# Tuning a nanobody against a bacterial DUF1330 protein

The target, a bacterial DUF1330 domain-containing protein: MSKYSIIVDGKFQEGYEKHFPEYSQTVRDYLSKHKGVVIRRQKIIKTLYGNRFPDLVMLIDFPSKEVAESIFFAKEYLDIIPLREKIFKEFNMYLAPNEKI

The starting binder, a 113-residue nanobody: QVQLVESGGGLVQPGRSLRLSCAASGYRFTPYLMAWYRQAPGKQRELVASIDIKGKTQYADSVKGRFTISRDNGKNTVYLQMNSLKPEDTAVYYCNVGASSYWGQGTQVTVSS

Structure prediction before any mutation:
């Protein structure tokens, strides 16, 4: 049972579509290697409230907090950041425990 | 707002040294991770080195043993000591804080006879 999730939101660069297939595959492979499971990836069509206007959200489950924290600061991930920059002009990542409701 | 100011670049001969610095402002906390990237003309930007808040470092294979990353947490400043410079190190060097999408203007390093 996944105890932790990474939550991502991002705002697209102009022309991101050209690079998005490569980025998506690269990140999918990286997450799979480190037991990250993409639960949801959704394009946002409209911000209903507030002053944040992301274009994409993603929810990724991980088996542990330690795995989730470590993989996004590892060299292999930091090597992906230049490609990520072709996709997003704003990119935010949050770690959260999974709550039982 | 976050600002990143890189400095210390220049034109040097092969085998010489340069020390880069990057001051980060606009943070209320000491940044968890600080890093240097570089971009040569016509090339994709690449990671050079990173250092976390506890001082753990990582290096690109091409610079390992020649470059040393360090940080001053009290000043939110990251440094890159570049020794034994090669023409292949010619690039604009950028610092990055917190693996963010925010970048400064960079500092040019040119290694040439």
């Amino acid at each position: 049972m996944s105890k932790y999730s990474i939550i991502v939101d991002g705002k697209f660069q102009e022309g991101y579509e050209k690079h998005f297939p490569e980025y998506s595959q690269t990140v999918r492979d990286y997450l799979s290697k480190h037991k990250g499971v993409v639960i949801r990836r959704q394009k946002i069509i409209k911000t209903l409230y507030g002053n944040r206007f992301p274009d994409l959200v993603m929810l990724i489950d991980f088996p542990s907090k330690e795995v989730a924290e470590s993989i996004f600061f590892a060299k292999e991930y930091l090597d992906i950041i230049p490609l990520r920059e072709k996709i997003f002009k704003e990119f935010n990542m949050y770690l959260a425990p999974n709550e039982k409701i | 707002q976050v600002q990143l100011v890189e400095s210390g670049g220049g034109l040097v001969q092969p085998g010489r040294s340069l020390r880069l610095s990057c001051a980060a402002s606009g943070y209320r906390f000491t940044p968890y991770l600080m890093a240097w990237y570089r971009q040569a003309p016509g090339k994709q930007r690449e990671l050079v080195a990173s250092i976390d808040i506890k001082g753990k470092t990582q290096y690109a294979d091409s610079v390992k043993g020649r470059f040393t990353i360090s940080r001053d947490n009290g000043k939110n400043t990251v440094y890159l000591q570049m020794n034994s410079l090669k023409p292949e190190d010619t690039a604009v060097y950028y610092c990055n804080v917190g693996a963010s999408s925010y970048w400064g203007q960079g500092t040019q390093v040119t290694v040439s006879s």

The site is largely helical, with the target's hydrophobic Phe73, Leu78, Ile81 and Pro82 lying among its charged Lys75, Arg84 and Glu85. The nanobody meets it with all three binding loops (CDR1, CDR2 and CDR3) and with framework residues Tyr37, Arg45, Leu47 and Trp103.

All mutations are in the binder, and numbering is sequential along each chain, with no antibody scheme applied. Every structure and outcome here is computed, and none has been confirmed by experiment.

## Design 1

Q: Phe29 in CDR1 has no steady target contact, while Gln58 in CDR2 rests on target Lys75 and hydrogen-bonds to the Phe73 and Lys75 backbone. With Phe29Gly/Gln58Asn, is binding tightened or loosened?

A: Tightened, by the look of the prediction, so this becomes the incumbent, the design to build on and beat. Gly29 remains out of contact. The shorter Asn58 still leans on Lys75 but loses the hydrogen bonds, while binder Ser100 gains a backbone bond to target Arg84. These contacts do not clearly explain the gain.

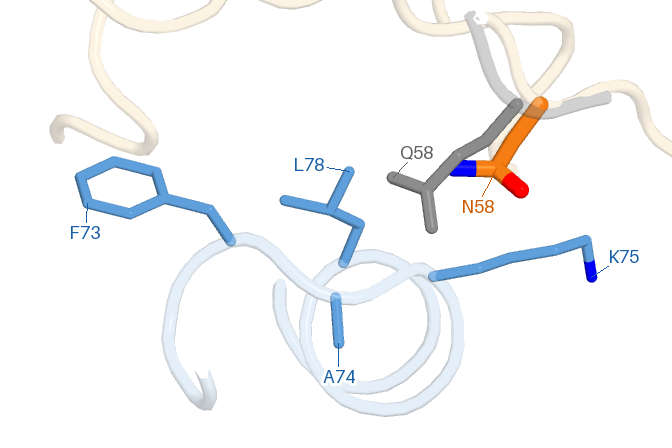
Gln58Asn, with the old side chain gray, the new one orange, and target Phe73, Lys75 and Leu78 blue. The close-ups each come from a single predicted structure, whose polar contacts are dashed; the discussion ignores those that don't recur across predictions.

## Design 2

Q: Tyr32 in CDR1 lies against target Phe73, which Gly98 in CDR3 only grazes. How does Tyr32Gln/Gly98Ala stack up against the incumbent?

A: Ahead of it on predicted binding, and both mutations carry forward. Gln32 and Ala98 meet Phe73 much as their predecessors do. Alanine may steady the loop, but neither mutation is tested alone.

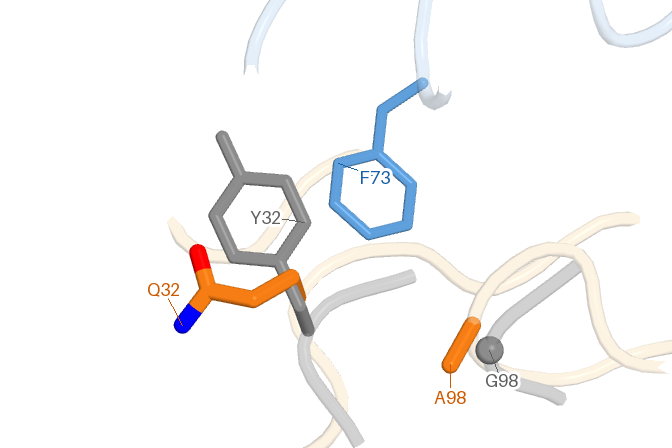
Tyr32Gln/Gly98Ala beside target Phe73.

## Design 3

Q: Leu33 in CDR1 packs against target Phe73 and Leu78; Ser101 in CDR3 brushes target Arg84, Glu85, Glu90 and Phe91. If built, would Leu33Tyr/Ser101Lys beat the incumbent at binding?

A: Probably not; it is predicted to fall far short. No reliable bound arrangement emerges, so the new contacts are unknown. Tyrosine may be too large for leucine's place.

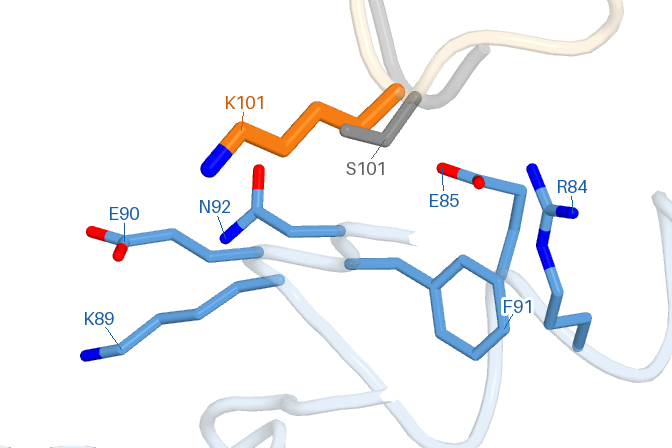
Ser101Lys, overlaid on the earlier pose near target Arg84, Glu85, Glu90 and Phe91.

## Design 4

Q: Leu33 sits on target Phe73 and Leu78, and the backbone of Ser100 in CDR3 hydrogen-bonds to target Arg84. Would Leu33Glu/Ser100Asn strengthen the binder's grip?

A: No, the predicted grip is much weaker, and the binder cannot be placed with confidence. Burying a charge against hydrophobic side chains is costly, which may contribute.

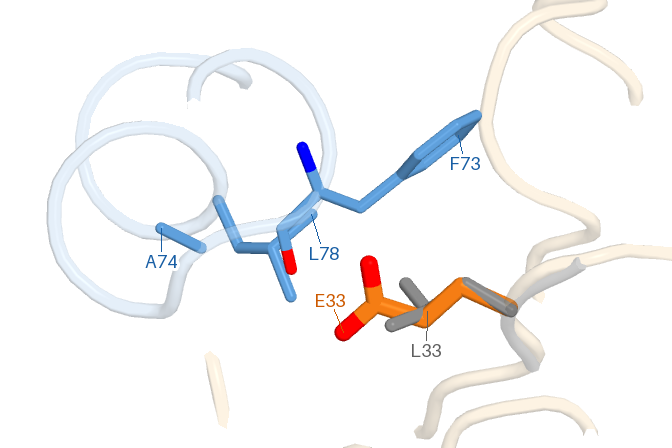
Leu33Glu, overlaid on the earlier pose near target Phe73 and Leu78.

## Design 5

Q: Ala98 grazes target Phe73; Ala99 packs against that ring and bonds through its backbone to target Arg84. Does Ala98Gly/Ala99His make this a weaker binder?

A: Yes, far weaker, as modelled. His99 keeps alanine's contacts, hydrogen-bonds to the target's Phe72 backbone and presses on Phe72, Tyr77 and Ile81. However, Gly98 loses touch, binder Ser100 loses its Arg84 bond, and binder Trp103 leaves Ile81. Histidine may win its contacts by displacing its neighbours.

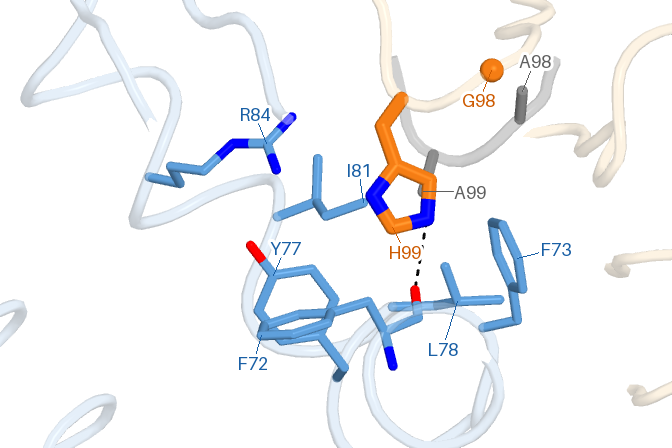
Ala98Gly/Ala99His among target Phe72, Phe73, Tyr77, Ile81 and Arg84.

## Design 6

Q: Ala98 lightly touches target Phe73, and Ser100 has a backbone bond to target Arg84. With Ala98Trp/Ser100Trp, is binding tightened or loosened?

A: Greatly loosened, going by the prediction. Trp98 finds no steady contact, Trp100 only skims target Arg84 and Glu85, and binder Ala99 comes off Phe73. Such large rings probably keep the loop from seating.

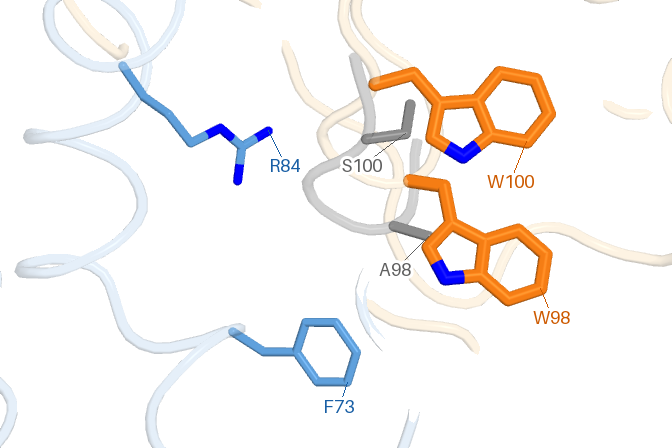
Ala98Trp/Ser100Trp beside target Phe73 and Arg84.

## Design 7

Q: Asp52 in CDR2 has no lasting contact; Ala99 rests on target Phe73 and makes a backbone bond to target Arg84. How does Asp52Leu/Ala99Ser compare with the incumbent?

A: Ahead on computed binding, making it the new incumbent. Ser99 keeps alanine's contacts and adds a hydrogen bond to the target's Phe72 backbone, while Leu52 just reaches Phe73. A hydroxyl plausibly adds a bond without crowding, though removing a charge near Phe73 could also help.

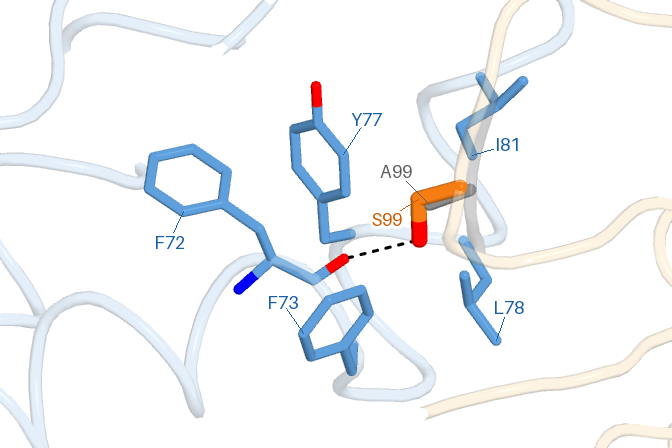
Ala99Ser among target Phe72, Phe73, Tyr77 and Ile81.

## Design 8

Q: Ser99 bonds to the target's Phe72 backbone and touches Phe73; both Ser99 and Ser100 make backbone bonds to target Arg84. If built, would Ser99Ala/Ser100Phe outbind the incumbent?

A: Probably not; it is expected to trail badly. Phe100 keeps the backbone bond and lies against Arg84, and binder Leu52 settles onto Phe73, but Ala99 merely grazes Arg84. The added packing apparently cannot replace Ser99's interactions.

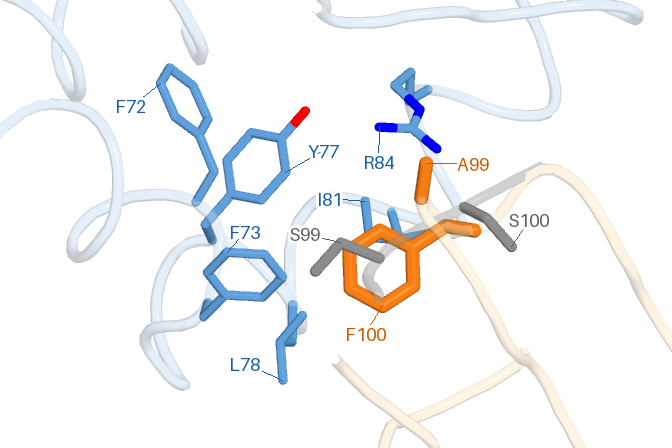
Ser99Ala/Ser100Phe near target Phe72, Phe73 and Arg84.

## Design 9

Q: Ser100's backbone bonds to target Arg84, while Ser101 skims target Arg84, Glu85, Glu90 and Phe91. Would Ser100Gln/Ser101Pro strengthen the grip?

A: No, the modelled grip weakens sharply. Pro101 packs against Phe91, but Gln100 loses the Arg84 bond and keeps only a faint touch. Proline's rigid ring may bend the loop out of bonding position.

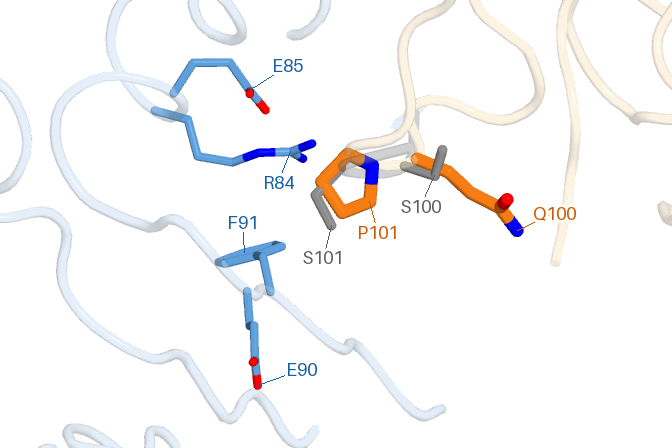
Ser100Gln/Ser101Pro beside target Arg84, Glu85, Glu90 and Phe91.

## Design 10

Q: In CDR2, Ser50 brushes target Leu78 and Leu52 brushes target Phe73. Does Ser50Asp/Leu52Thr make the nanobody a weaker binder?

A: Yes, much weaker in the prediction, which gives no dependable pose. Aspartate may be poorly suited to the hydrophobic surface of Leu78, although threonine's share is unknown.

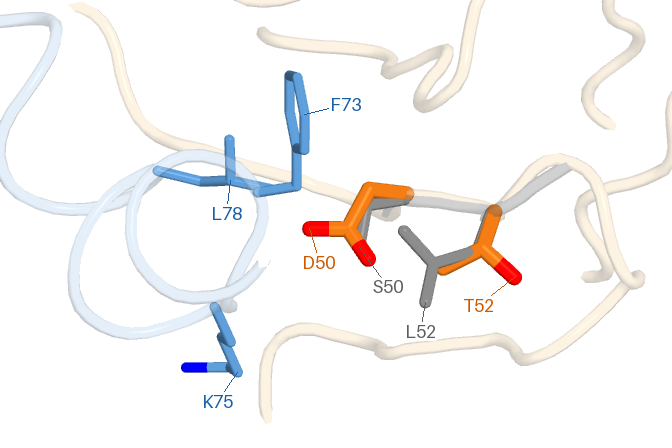
Ser50Asp/Leu52Thr, overlaid on the earlier pose near target Phe73, Lys75 and Leu78.

## Design 11

Q: Ser99 engages target Phe72, Phe73 and Arg84, and Ser100 also bonds to Arg84. With Ser99Leu/Ser100Arg, does binding tighten or loosen?

A: It is predicted to loosen greatly. Leu99 retains only the backbone bond to Arg84, and Arg100 hardly reaches target Glu85 despite their opposite charges. Binder Leu52 gains packing on Phe73, but binder Trp103 leaves target Ile81. The longer side chains probably unseat CDR3.

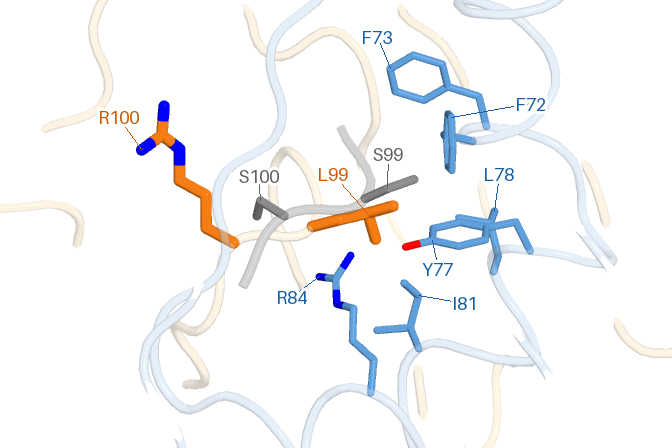
Ser99Leu/Ser100Arg near target Phe72, Phe73, Ile81 and Arg84.

## Design 12

Q: Leu33 lies against target Phe73 and Leu78, and Leu52 grazes Phe73. How does Leu33Tyr/Leu52Phe stack up against the incumbent?

A: Far behind on predicted binding, with no trustworthy placement. Tyr33 has now fared badly with different partner mutations, which suggests that its ring fits this patch poorly.

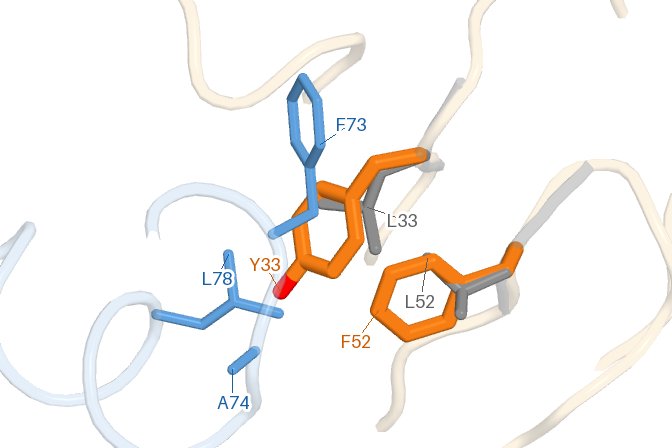
Leu33Tyr/Leu52Phe, overlaid on the earlier pose near target Phe73 and Leu78.

## Design 13

Q: Leu33 covers target Phe73 and Leu78, while Ser50 just touches Leu78. Assuming Leu33Lys/Ser50Phe were built, would it beat the incumbent?

A: Probably not; computed binding falls far short, and the pose is uncertain. Like glutamate, lysine would bring a charge to a hydrophobic patch, and Phe50 may add crowding.

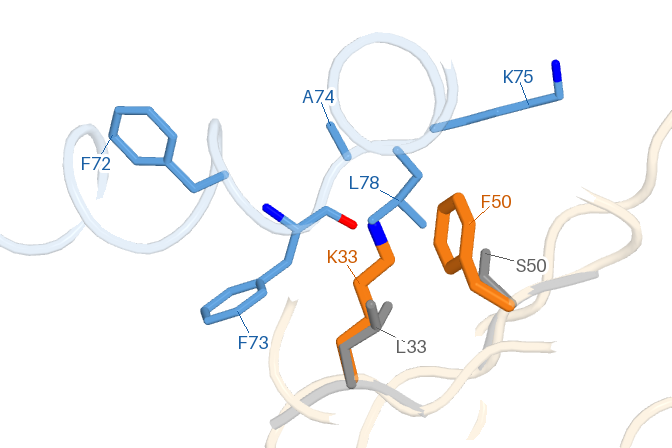
Leu33Lys/Ser50Phe, overlaid on the earlier pose near target Phe73, Lys75 and Leu78.

## Design 14

Q: Ser99 contacts target Phe72, Phe73 and Arg84; Ser101 brushes target Arg84, Glu85, Glu90 and Phe91. Would Ser99Tyr/Ser101Gly strengthen the binder's hold?

A: No, the predicted hold is far weaker. Tyr99 has no steady contact, while Gly101's backbone bonds to Glu85. Binder Ser100 trades Arg84 for a bond to Glu85 and packing on Phe91; binder Leu52 settles on Phe73, and Trp103 leaves target Ile81. The loop seems to rearrange, perhaps because tyrosine cannot fit serine's space.

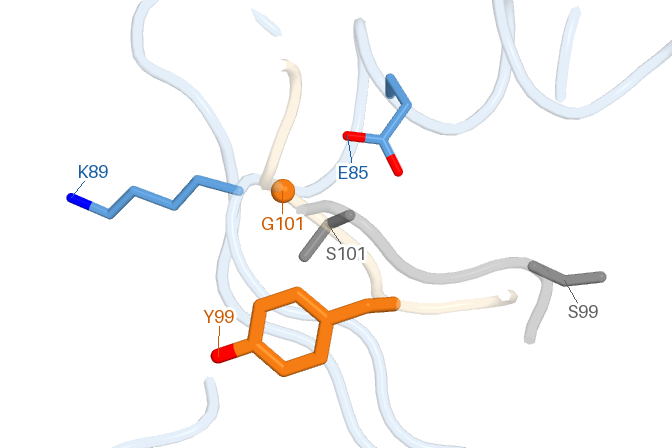
Ser99Tyr/Ser101Gly near target Glu85 and Lys89, with the old binder overlaid on the new pose.

## Design 15

Q: Leu33 rests on target Phe73 and Leu78, and Ser50 skims Leu78. Does Leu33Phe/Ser50Pro make this a weaker binder?

A: Yes, far weaker as computed, with no convincing bound arrangement. Hydrophobicity alone may not suffice at position 33, though proline could also distort the strand around position 50.

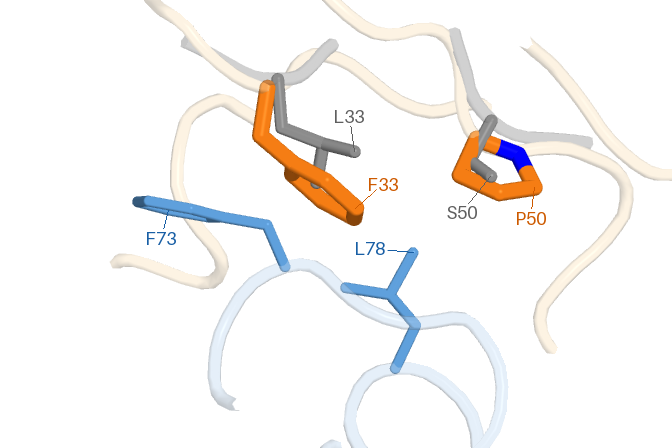
Leu33Phe/Ser50Pro, overlaid on the earlier pose near target Phe73 and Leu78.

## Design 16

Q: Tyr59 in CDR2 grazes target Lys75, and Ser100's backbone bonds to target Arg84. With Tyr59Ile/Ser100Arg, is binding tightened or loosened?

A: Much loosened, by the look of the prediction, and the pose is unresolved. Arg100 would put bulk and like charge near Arg84, while losing Tyr59 might disturb the nanobody's own packing.

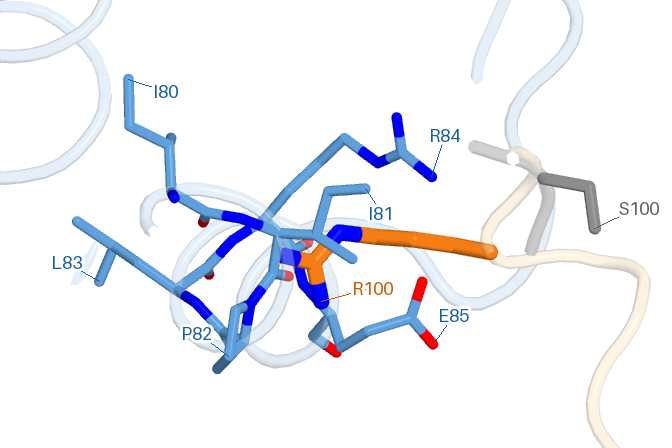
Ser100Arg, overlaid on the earlier pose near target Ile81, Arg84 and Glu85.

## Design 17

Q: Gln32 leans on target Phe73, and Ser50 lightly touches target Leu78. Where does Gln32Tyr/Ser50Phe stand against the incumbent?

A: Far behind on modelled binding. Yet Tyr32 still meets Phe73, and Phe50 packs against target Lys75 and Leu78. Binder Ser99 also gains target Tyr77, and binder Ser101 bonds to the target's Phe91 backbone. The contacts do not explain the loss.

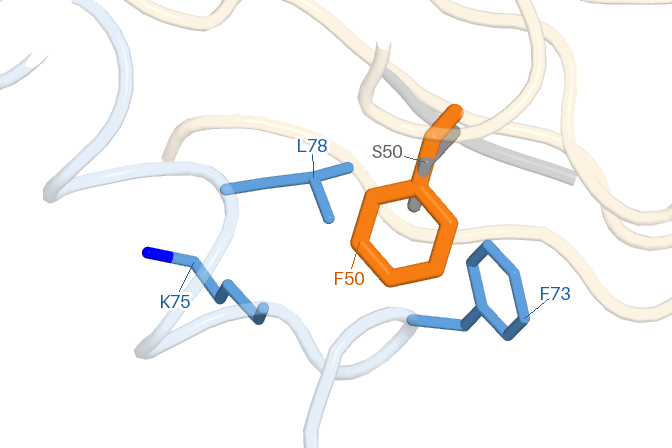
Ser50Phe beside target Phe73, Lys75 and Leu78.

## Design 18

Q: Gln32 and Ser99 both touch target Phe73, and Ser99 also bonds to target Phe72 and Arg84. If built, would Gln32Phe/Ser99Phe bind better than the incumbent?

A: Probably not; it is expected to bind far worse, and no pose is reliable. Phe99 lacks the hydroxyl for the Phe72 bond and is plausibly too bulky.

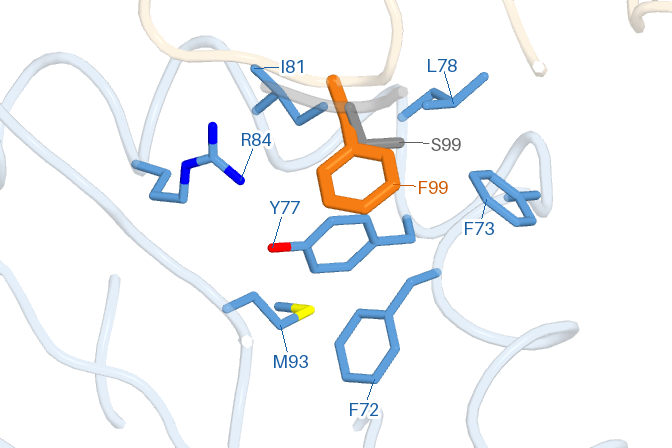
Ser99Phe among target Phe72, Phe73, Tyr77 and Arg84.

## Design 19

Q: Ser50 brushes target Leu78, and Ser100 makes a backbone bond to target Arg84. Would Ser50Asn/Ser100Tyr strengthen the grip?

A: No, the predicted grip weakens greatly, leaving the binder's position in doubt. Both replacements are larger than serine, so crowding at either site is a possible cause.

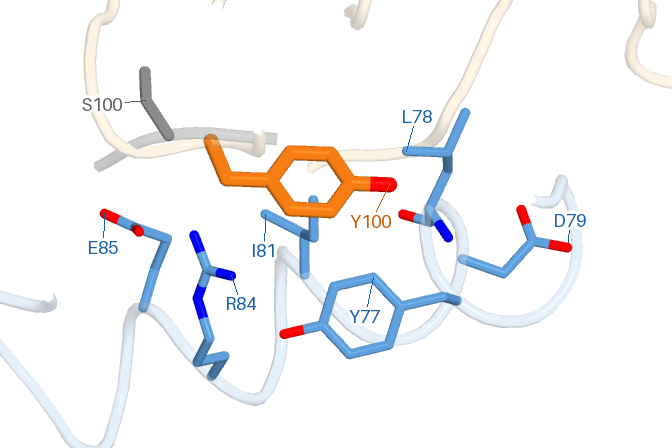
Ser100Tyr, overlaid on the earlier pose near target Ile81, Arg84 and Glu85.

## What the target wants

The best overall is design 7, which carries Phe29Gly/Tyr32Gln/Asp52Leu/Gln58Asn/Gly98Ala/Ala99Ser. It is predicted to bind far better than the starting nanobody, through a confidently modelled interface.

Its sequence: QVQLVESGGGLVQPGRSLRLSCAASGYRGTPQLMAWYRQAPGKQRELVASILIKGKTNYADSVKGRFTISRDNGKNTVYLQMNSLKPEDTAVYYCNVASSSYWGQGTQVTVSS

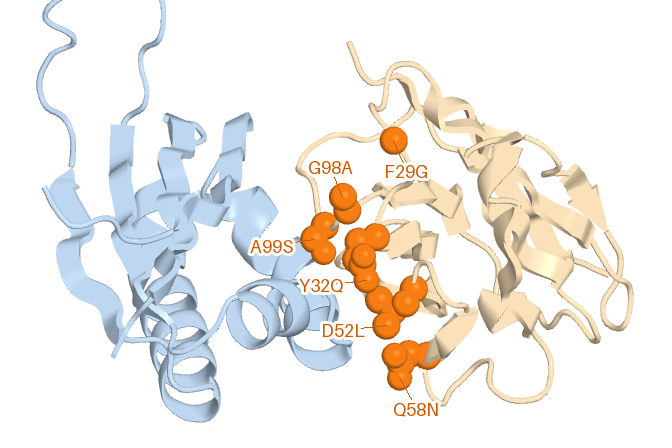
The final complex, with the target pale blue, the binder pale orange and side chains that differ from the start as orange spheres.

The predictions favor a hydrophobic centre on target Phe73 and Leu78, covered by binder Leu33. Every design with an aromatic or charged residue at 33 loses its reliable pose. Nearby, binder Gln32 meets Phe73 and Asn58 meets target Lys75. The framework contacts, untested by mutation, extend the patch: Tyr37 and Leu47 on target Leu78, Tyr37 and Arg45 on target Pro82, and Trp103 on target Ile81 and Glu85. Tyr37 also hydrogen-bonds to the Leu78 backbone, and Trp103 to Glu85.

In CDR3, the predictions favor small residues: alanine at 98 and serines at 99, 100 and 101. Ser99 hydrogen-bonds to the target's Phe72 backbone, while the backbones of Ser99 and Ser100 hold target Arg84. Serine is also preferred at binder position 50.

Because the mutations come in pairs, these preferences are inferred from recurring patterns. They argue against charges or rings at 33, against anything larger than serine at 50, 99 or 100, and against adding contacts at the expense of the hydrogen bonds between CDR3 and the target.